# Substitutions in a minibinder against ENY2

## The starting complex

The target was transcription and mRNA export factor ENY2 from an unclassified Amoebophrya, possibly a single domain of it, and the binder was a 63-residue minibinder.

Target sequence: MSDPAGKQMPTLSKALEQTGESKRLRDYIAERLVQSGWRDDLKSYAVEYIKTKGAEKISVEDIVAEIAPRGRATVPDSLKADVLQKVRDFAKAQGLH

Starting design: EEEEEAELEEEAFLEKALRAAGGAKNPSMIVYILIAIVVTILIRRIIRRLLKGEFEEEEEEEQ

The predicted pose of the binder on its target:
């Protein structure tokens, strides 16, 4: 007996990472976002933002701070629901409910 | 050339985000974190390519 009692079952997050499902989900999300035009839309928005502010006056972090809220807000709800279902199904298969 | 650098930064960010979420048991919270990770990585890729001295759409990685 060498293990703490709390290490008998991994968390859902750790199980996703250990099995590679997390990477499959991340790849899926990226593909769906590109296919929807989300990336191209944010690229256009970022270009206009940089052009307005002047690239020499802003940092990468300034641009990220401006763009990221918009990017998160524009993720399709159907994509979120789809990924949620995949996570729930994975949890059932792993016995984590 | 910058793809290697971007991949390294993405992996570092991914590790930090997943470590922070390591105790997450709520599927909805996990989904939010996964989407946030991907969104952040894609946005950083876009911005890095734009600031690599190209303001036009001549950032070879998209062409």
């Amino acid at each position: 007996m060498s293990d703490p009692a709390g290490k008998q079952m991994p968390t859902l997050s750790k199980a996703l990472e250990q099995t590679g499902e997390s990477k499959r989900l991340r790849d899926y999300i990226a593909e769906r976002l590109v296919q929807s035009g989300w990336r191209d839309d944010l690229k256009s928005y970022a270009v206009e933002y940089i052009k307005t502010k002047g690239a020499e006056k802003i940092s990468v972090e300034d641009i990220v701070a401006e763009i990221a809220p918009r990017g998160r807000a524009t993720v399709p709800d159907s994509l979120k629901a789809d990924v949620l279902q995949k996570v729930r199904d994975f949890a059932k298969a792993q016995g984590l409910h | 050339e910058e793809e290697e650098e971007a991949e390294l930064e993405e992996e570092a960010f991914l590790e930090k985000a997943l470590r922070a979420a390591g105790g997450a048991k709520n599927p909805s919270m996990i989904v939010y974190i996964l989407i946030a990770i991907v969104v952040t990585i894609l946005i950083r890729r876009i911005i890095r390519r734009l600031l690599k001295g190209e303001f036009e759409e001549e950032e070879e990685e998209e062409q």

All structures and effects on binding described here were computed, and none was measured.

The binder's second helix lay across several target helices. Its first residues, Pro27, Ile30 and Val31, met a patch formed by target Leu12, Leu16, Val83, Leu84 and Val87. Its middle, from Leu34 to Ile43, covered a surface that included target Ile29, Ala30 and Trp38. Farther along, Ile47, Leu50 and Leu51 reached the region of target Ile50, Val60 and Ile63. Binder helix 1 rested Leu14 on target Arg26 and Leu18 on target Glu17, while the backbones of Ala21 and Gly22 hydrogen-bonded to target Ser13 and Thr11, respectively.

## Helix 1 and the surface around target Trp38

With L14A+L18M+F55D installed, the binder was predicted to be equivalent to the starting design, which was retained. Ala14 only grazed target Arg26, and Met18 lay against target Ser13 instead of Glu17. Position 55, in helix 3, had no steady target contact before or after. The helix 1 leucines therefore appeared to contribute little.

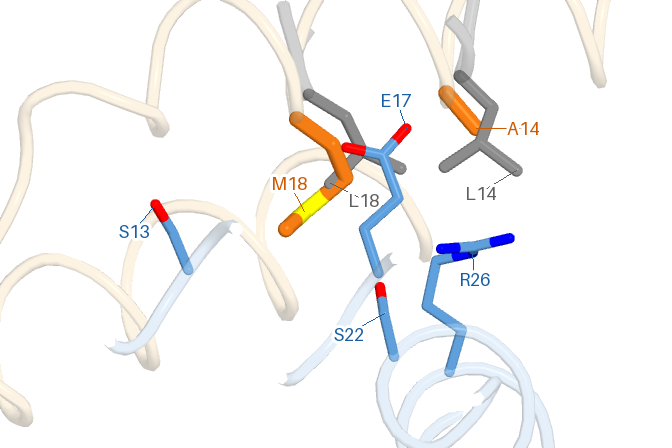
L18M and L14A beside target Ser13, Glu17 and Arg26, with old side chains in gray, new ones in orange and target residues in blue. In every panel, a dashed line is a polar contact in that particular model; the text follows the consensus of the predictions, so the two can differ.

The L14A+V31A+L42I design was also computed to match the start and was not kept. Ala31 still met target Val83 and Leu84 but gave up Val87, which binder Pro27 and Ile30 now touched. Ile42 added target Leu33 and Arg39 to the leucine's contacts with Ala30 and Trp38. A few contacts elsewhere disappeared, so gains and losses may have balanced.

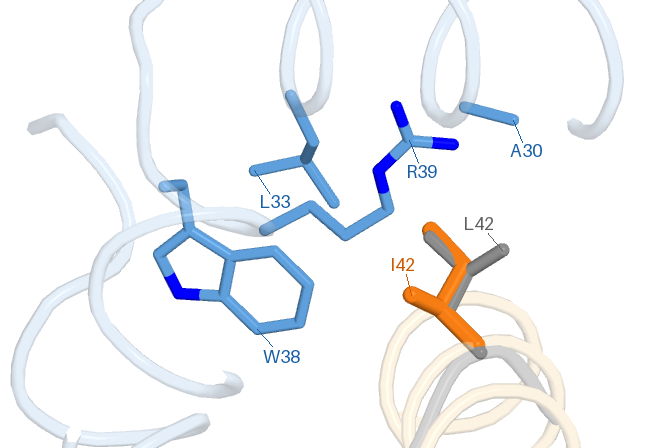
L42I with target Ala30, Leu33, Trp38 and Arg39.

L14Y+A21L+K25M+V39W weakened the predicted affinity and was discarded. Trp39 reached beyond the valine's partners, target Trp38 and Gly71, to Leu42, Ile67 and Ala68, and hydrogen-bonded to the Gly71 backbone. Binder Leu21 and Met25 also gained packing. However, Tyr14 left target Arg26, binder Ile43 lost target Ala68, and the hydrogen bond to target Thr11 vanished. The large indole may have crowded its neighbour Ile43, although its effect was not isolated.

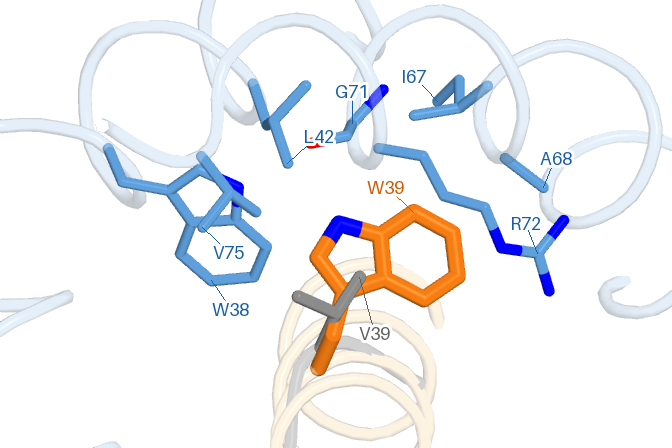
V39W among target Trp38, Leu42, Ile67, Ala68 and Gly71.

## Helix 2 against the target's Val60 to Arg72 stretch

In the modelled complex, L14A+A21G+L51F bound about as favorably as the start, which remained the best design so far. Phe51 kept target Val60 and Ile63 and exchanged Ile50 for Ser59. The backbone hydrogen bonds from binder positions 21 and 22 were both lost, and binder Glu15 approached the like-charged target Glu17, without an evident net cost.

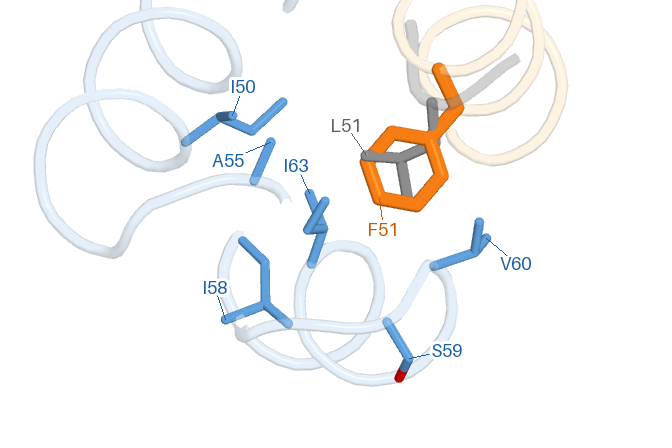
L51F near target Ile50, Ser59, Val60 and Ile63.

With I30L+I43M+E62A, the binder was again expected to be equivalent, and the substitutions were dropped. Leu30 held target Leu12 and Ser13 but not Leu16. Flexible, nonpolar Met43 reproduced the isoleucine's packing against target Trp38, Leu42, Ile67 and Ala68. Position 62 stayed clear of the target.

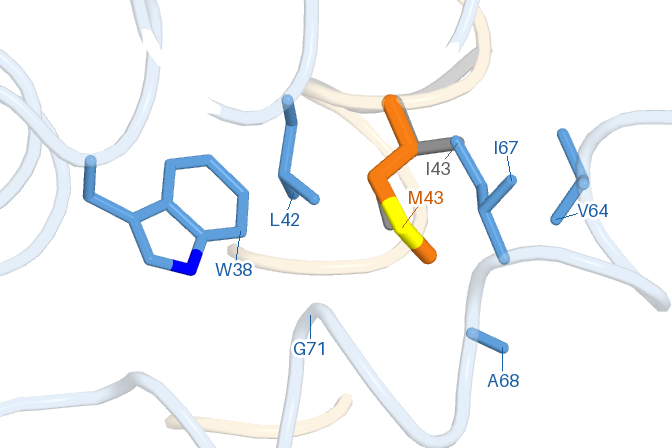
I43M with target Trp38, Leu42, Ile67 and Ala68.

The A21L+K25R+L51I design was predicted to bind about as well as the start and did not replace it. Leu21 preserved the backbone hydrogen bond to target Ser13, though the one to Thr11 was lost, and Arg25 found no steady partner. Ile51 retained target Val60 but released Ile50 and Ile63, suggesting that position 51 did not need an exact fit.

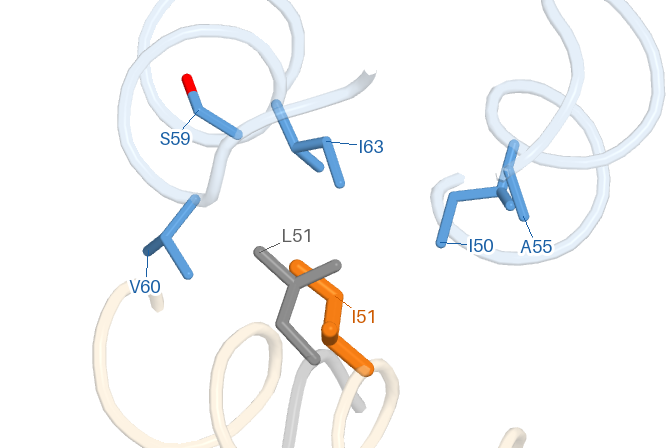
L51I near target Ile50, Val60 and Ile63.

V39I+F55Q+E62K left the computed affinity essentially unchanged and was not carried forward. Ile39, only one carbon larger than valine, stayed on target Trp38 and touched Arg72 in place of Gly71. The two helix 3 positions remained outside the interface.

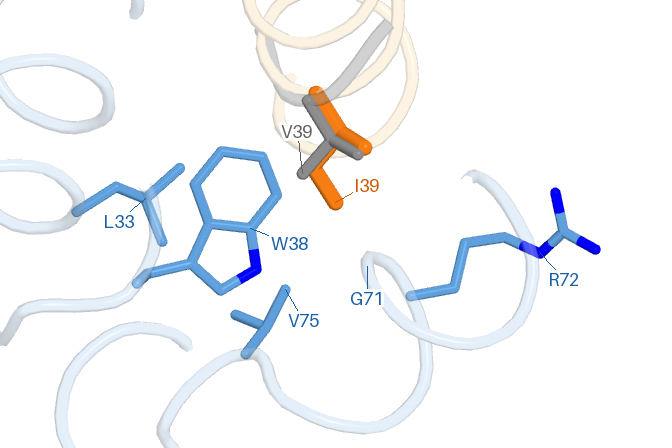
V39I with target Trp38, Gly71 and Arg72.

## The length of helix 2 and its flanks

In the model, G22A+V31A+I47A bound more favorably than the start and became the best design so far. Ala22 lost the glycine's hydrogen bond and only brushed target Thr11 and Ser13. Ala31 gave up target Val87, and Ala47 gave up Val64 while keeping Val60 and Ile63. Meanwhile, binder Ile30 gained target Val87, Ile35 gained Val83 and Leu51 gained Ser59. Smaller side chains may have let the helix settle more closely, and alanine generally favors helix formation. V31A had already appeared in a neutral design, so it was not obviously sufficient.

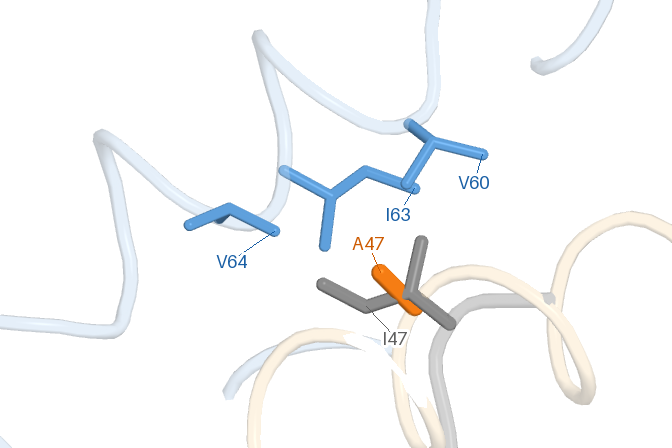
I47A facing target Val60, Ile63 and Val64.

With G23L+I30L+I43Q+K52R added, the binder was predicted to be superior, and all four substitutions were carried forward. Leu30 released target Val87, which binder Pro27 took up. Gln43 kept target Trp38, Leu42, Ile67 and Ala68 but not Val64, presumably packing through the nonpolar part of its side chain. Neither Leu23 nor Arg52 engaged the target. These contacts did not explain the gain.

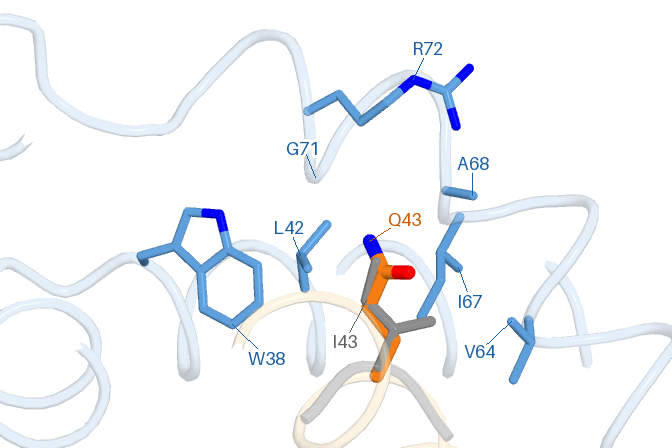
I43Q among target Trp38, Leu42, Val64, Ile67 and Ala68.

The A22V+I35V+L50I+F55H design was predicted to bind far more weakly than the best design so far and was set aside. No reliable binding arrangement emerged, so only the former contacts could be read. Ile35 had bridged target Ile29, Val75, Lys80 and Val83, and Leu50 had covered target Lys43, Ala46, Val47 and Ile50. Shortening one and reshaping the other could have loosened both sites, and β-branched Val22 may have suited helix 1 poorly.

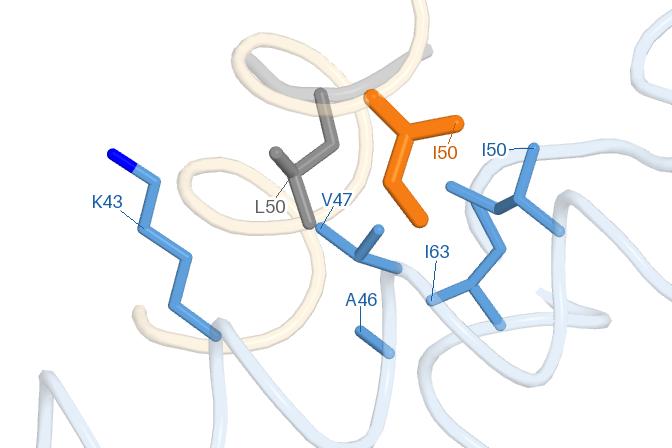
L50I, overlaid on the earlier design's pose, with target Lys43, Ala46, Val47 and Ile50.

S28D+R49Q+E59R sharply weakened the predicted affinity and was rejected, again without a dependable placement on the target. Ser28 had only skimmed target Leu84 and Arg88, while Arg49 and Glu59 had lacked steady contacts. All three substitutions altered charge, but the contacts offered no explanation for so large a loss.

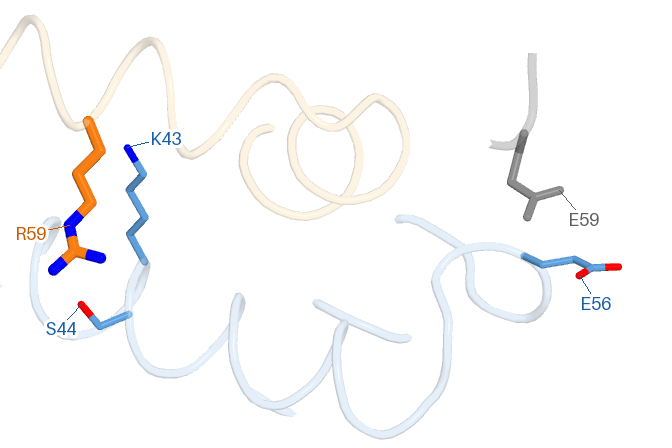
E59R, overlaid on the earlier design's pose, with target Lys43, Ser44 and Glu56.

## The loop at target Thr11 to Ser13 and the adjoining helices

In the modelled complex, L23G+A24V+K25S bound more favorably and became the best design so far. These loop positions had previously made no steady contact. Val24 now formed a backbone-to-backbone hydrogen bond with target Ser13, Ser25 hydrogen-bonded to the backbone of target Leu12, and Ala22 bonded through its backbone to target Thr11. Binder Pro27 lost target Val87. The restored, flexible Gly23 may have helped the loop align with this segment, though the three substitutions were not separated.

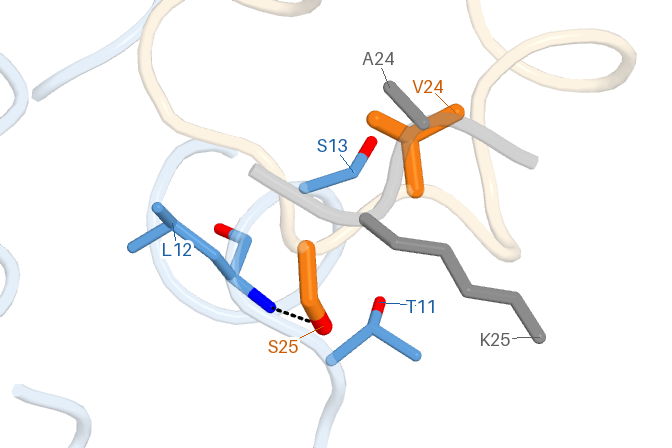
A24V and K25S alongside target Thr11, Leu12 and Ser13.

With L18M+V38A+Q63A installed, the binder was expected to be inferior, and the design was not kept. Val38 had packed against target Arg26, Ile29 and Ala30, whereas Ala38 reached only Ile29. Binder Gln43 also lost target Leu42. Since Met18 stayed on target Glu17 and position 63 lay outside the interface, a gap at position 38 was the likeliest cause.

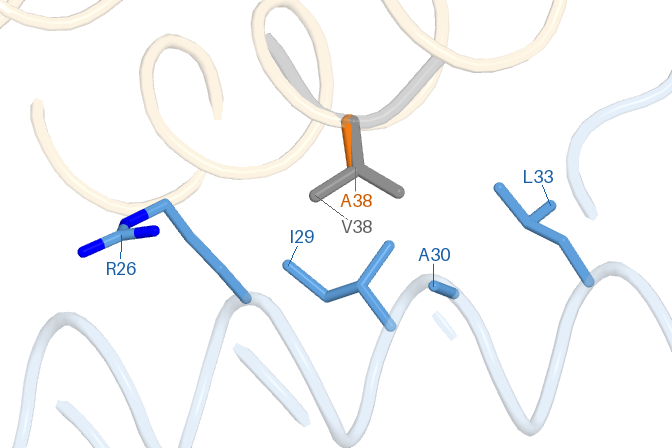
V38A with target Arg26, Ile29 and Ala30.

The L14F+L30I+L42W+R48Y design was computed to be a much weaker binder and was discarded. Phe14 and Tyr48 kept their predecessors' partners, target Arg26 and Val60, and Ile30 added target Val87. Trp42 retained target Trp38 but exchanged Ala30 and Leu33 for Arg39. Binder Ser25 lost its hydrogen bond, Leu34 lost target Arg26, and Gln43 left target Trp38 while bonding to the Ala68 backbone. Tryptophan may have been too bulky for a site that had accepted leucine and isoleucine.

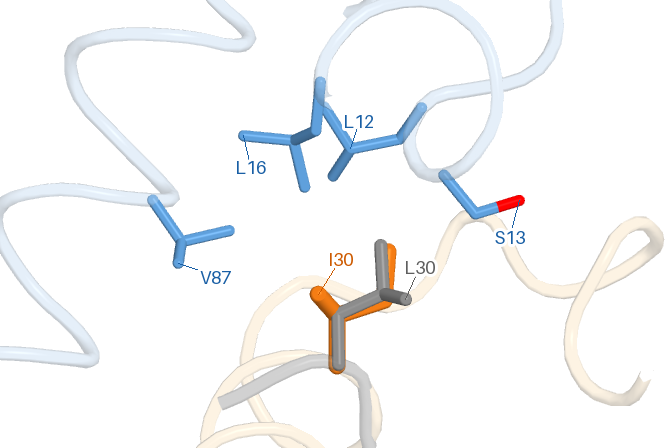
L30I with target Leu12, Ser13, Leu16 and Val87.

Y32F+L34F+Q43R+A47Q greatly reduced the predicted affinity, yielded no trustworthy complex and was dropped. Tyr32 had made no steady contact, but the other substitutions all enlarged interface residues. Leu34 had rested on target Leu25 and Arg26, Gln43 lay near target Trp38 and Ile67, and Ala47 faced target Val60 and Ile63. Crowding was a plausible cause, as was a charge on a largely nonpolar surface.

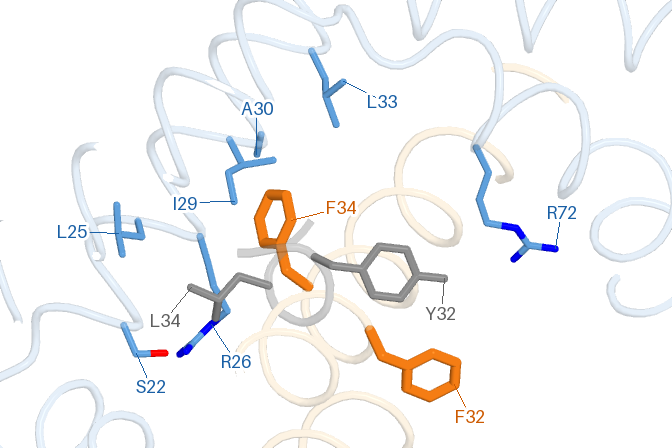
L34F and Y32F, overlaid on the earlier design's pose, with target Leu25, Arg26, Ile29 and Arg72.

In the model, A22R+L30I+Y32H+A47Q bound far less favorably than the best design so far, which stood. Arg22 kept the backbone hydrogen bond to target Thr11, and His32 made no steady contact. Gln47 only grazed target Val60 and Val64, and binder Gln43 lost target Ile67 and Ala68, suggesting a poor fit for the longer, polar residue at 47. As in the other L30I design, Ile30 gained target Val87 while Ser25 lost its hydrogen bond, so isoleucine may have conflicted with the remodelled loop.

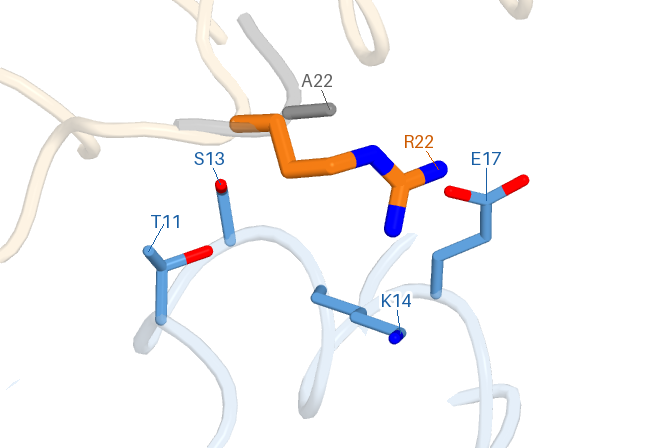
A22R near target Thr11, Ser13, Lys14 and Glu17.

With E10D+L18M+S28R, the binder was predicted to be equivalent, and the substitutions were not adopted. Asp10 stayed off the target, Met18 kept target Glu17, and Arg28 packed against target Leu84, which serine had only skimmed. This further suggested that L18M was not behind the loss seen with V38A.

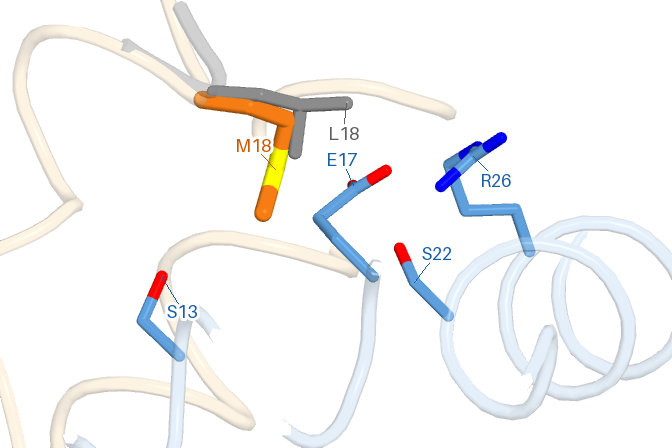
L18M near target Ser13, Glu17 and Arg26.

## What the predictions favor on ENY2

The best design overall was the one reached with L23G+A24V+K25S. It differed from the start by G22A+A24V+K25S+I30L+V31A+I43Q+I47A+K52R and was predicted to bind far better, with a confidently modelled interface.

Final design: EEEEEAELEEEAFLEKALRAAAGVSNPSMLAYILIAIVVTILQRRIARRLLRGEFEEEEEEEQ

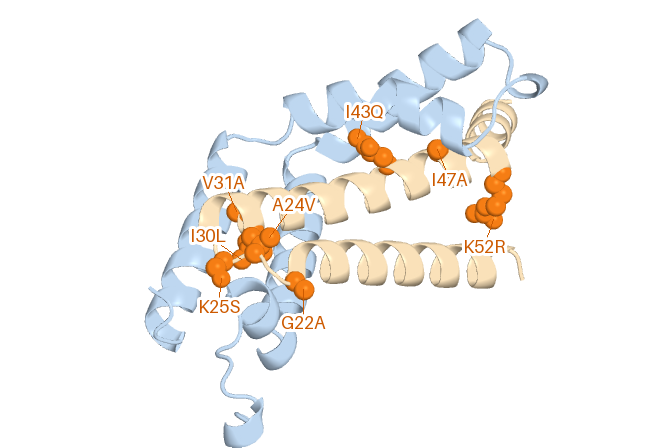
The final complex, with the target in pale blue, the binder in pale orange and the side chains that differ from the start as orange spheres.

The predictions favored a binder helix with mostly aliphatic side chains of modest size. Leu34, Ile35, Val38, Val39 and Leu42 covered the target surface around Ile29, Ala30 and Trp38, and Ile46, Leu50 and Leu51 continued the packing toward target Ile50 and Val60. Alanine suited binder positions 31 and 47, opposite target Val83 and Val60. Binder position 43 accepted uncharged isoleucine, methionine or glutamine, and binder Arg44 formed a salt bridge with target Glu61. The preferred loop, with Gly23, Val24 and Ser25, hydrogen-bonded along the target segment from Thr11 to Ser13, with Leu30 nearby. Binder positions 18 and 51 tolerated other hydrophobic residues.

The predictions disfavored designs with aromatic residues at binder positions 14, 34, 39 or 42, smaller residues at 35 or 38, isoleucine at 50, arginine at 43, glutamine at 47, residues larger than alanine at 22, or the combined charge changes at 28, 49 and 59. Because substitutions always came in groups, these individual preferences remain inferences.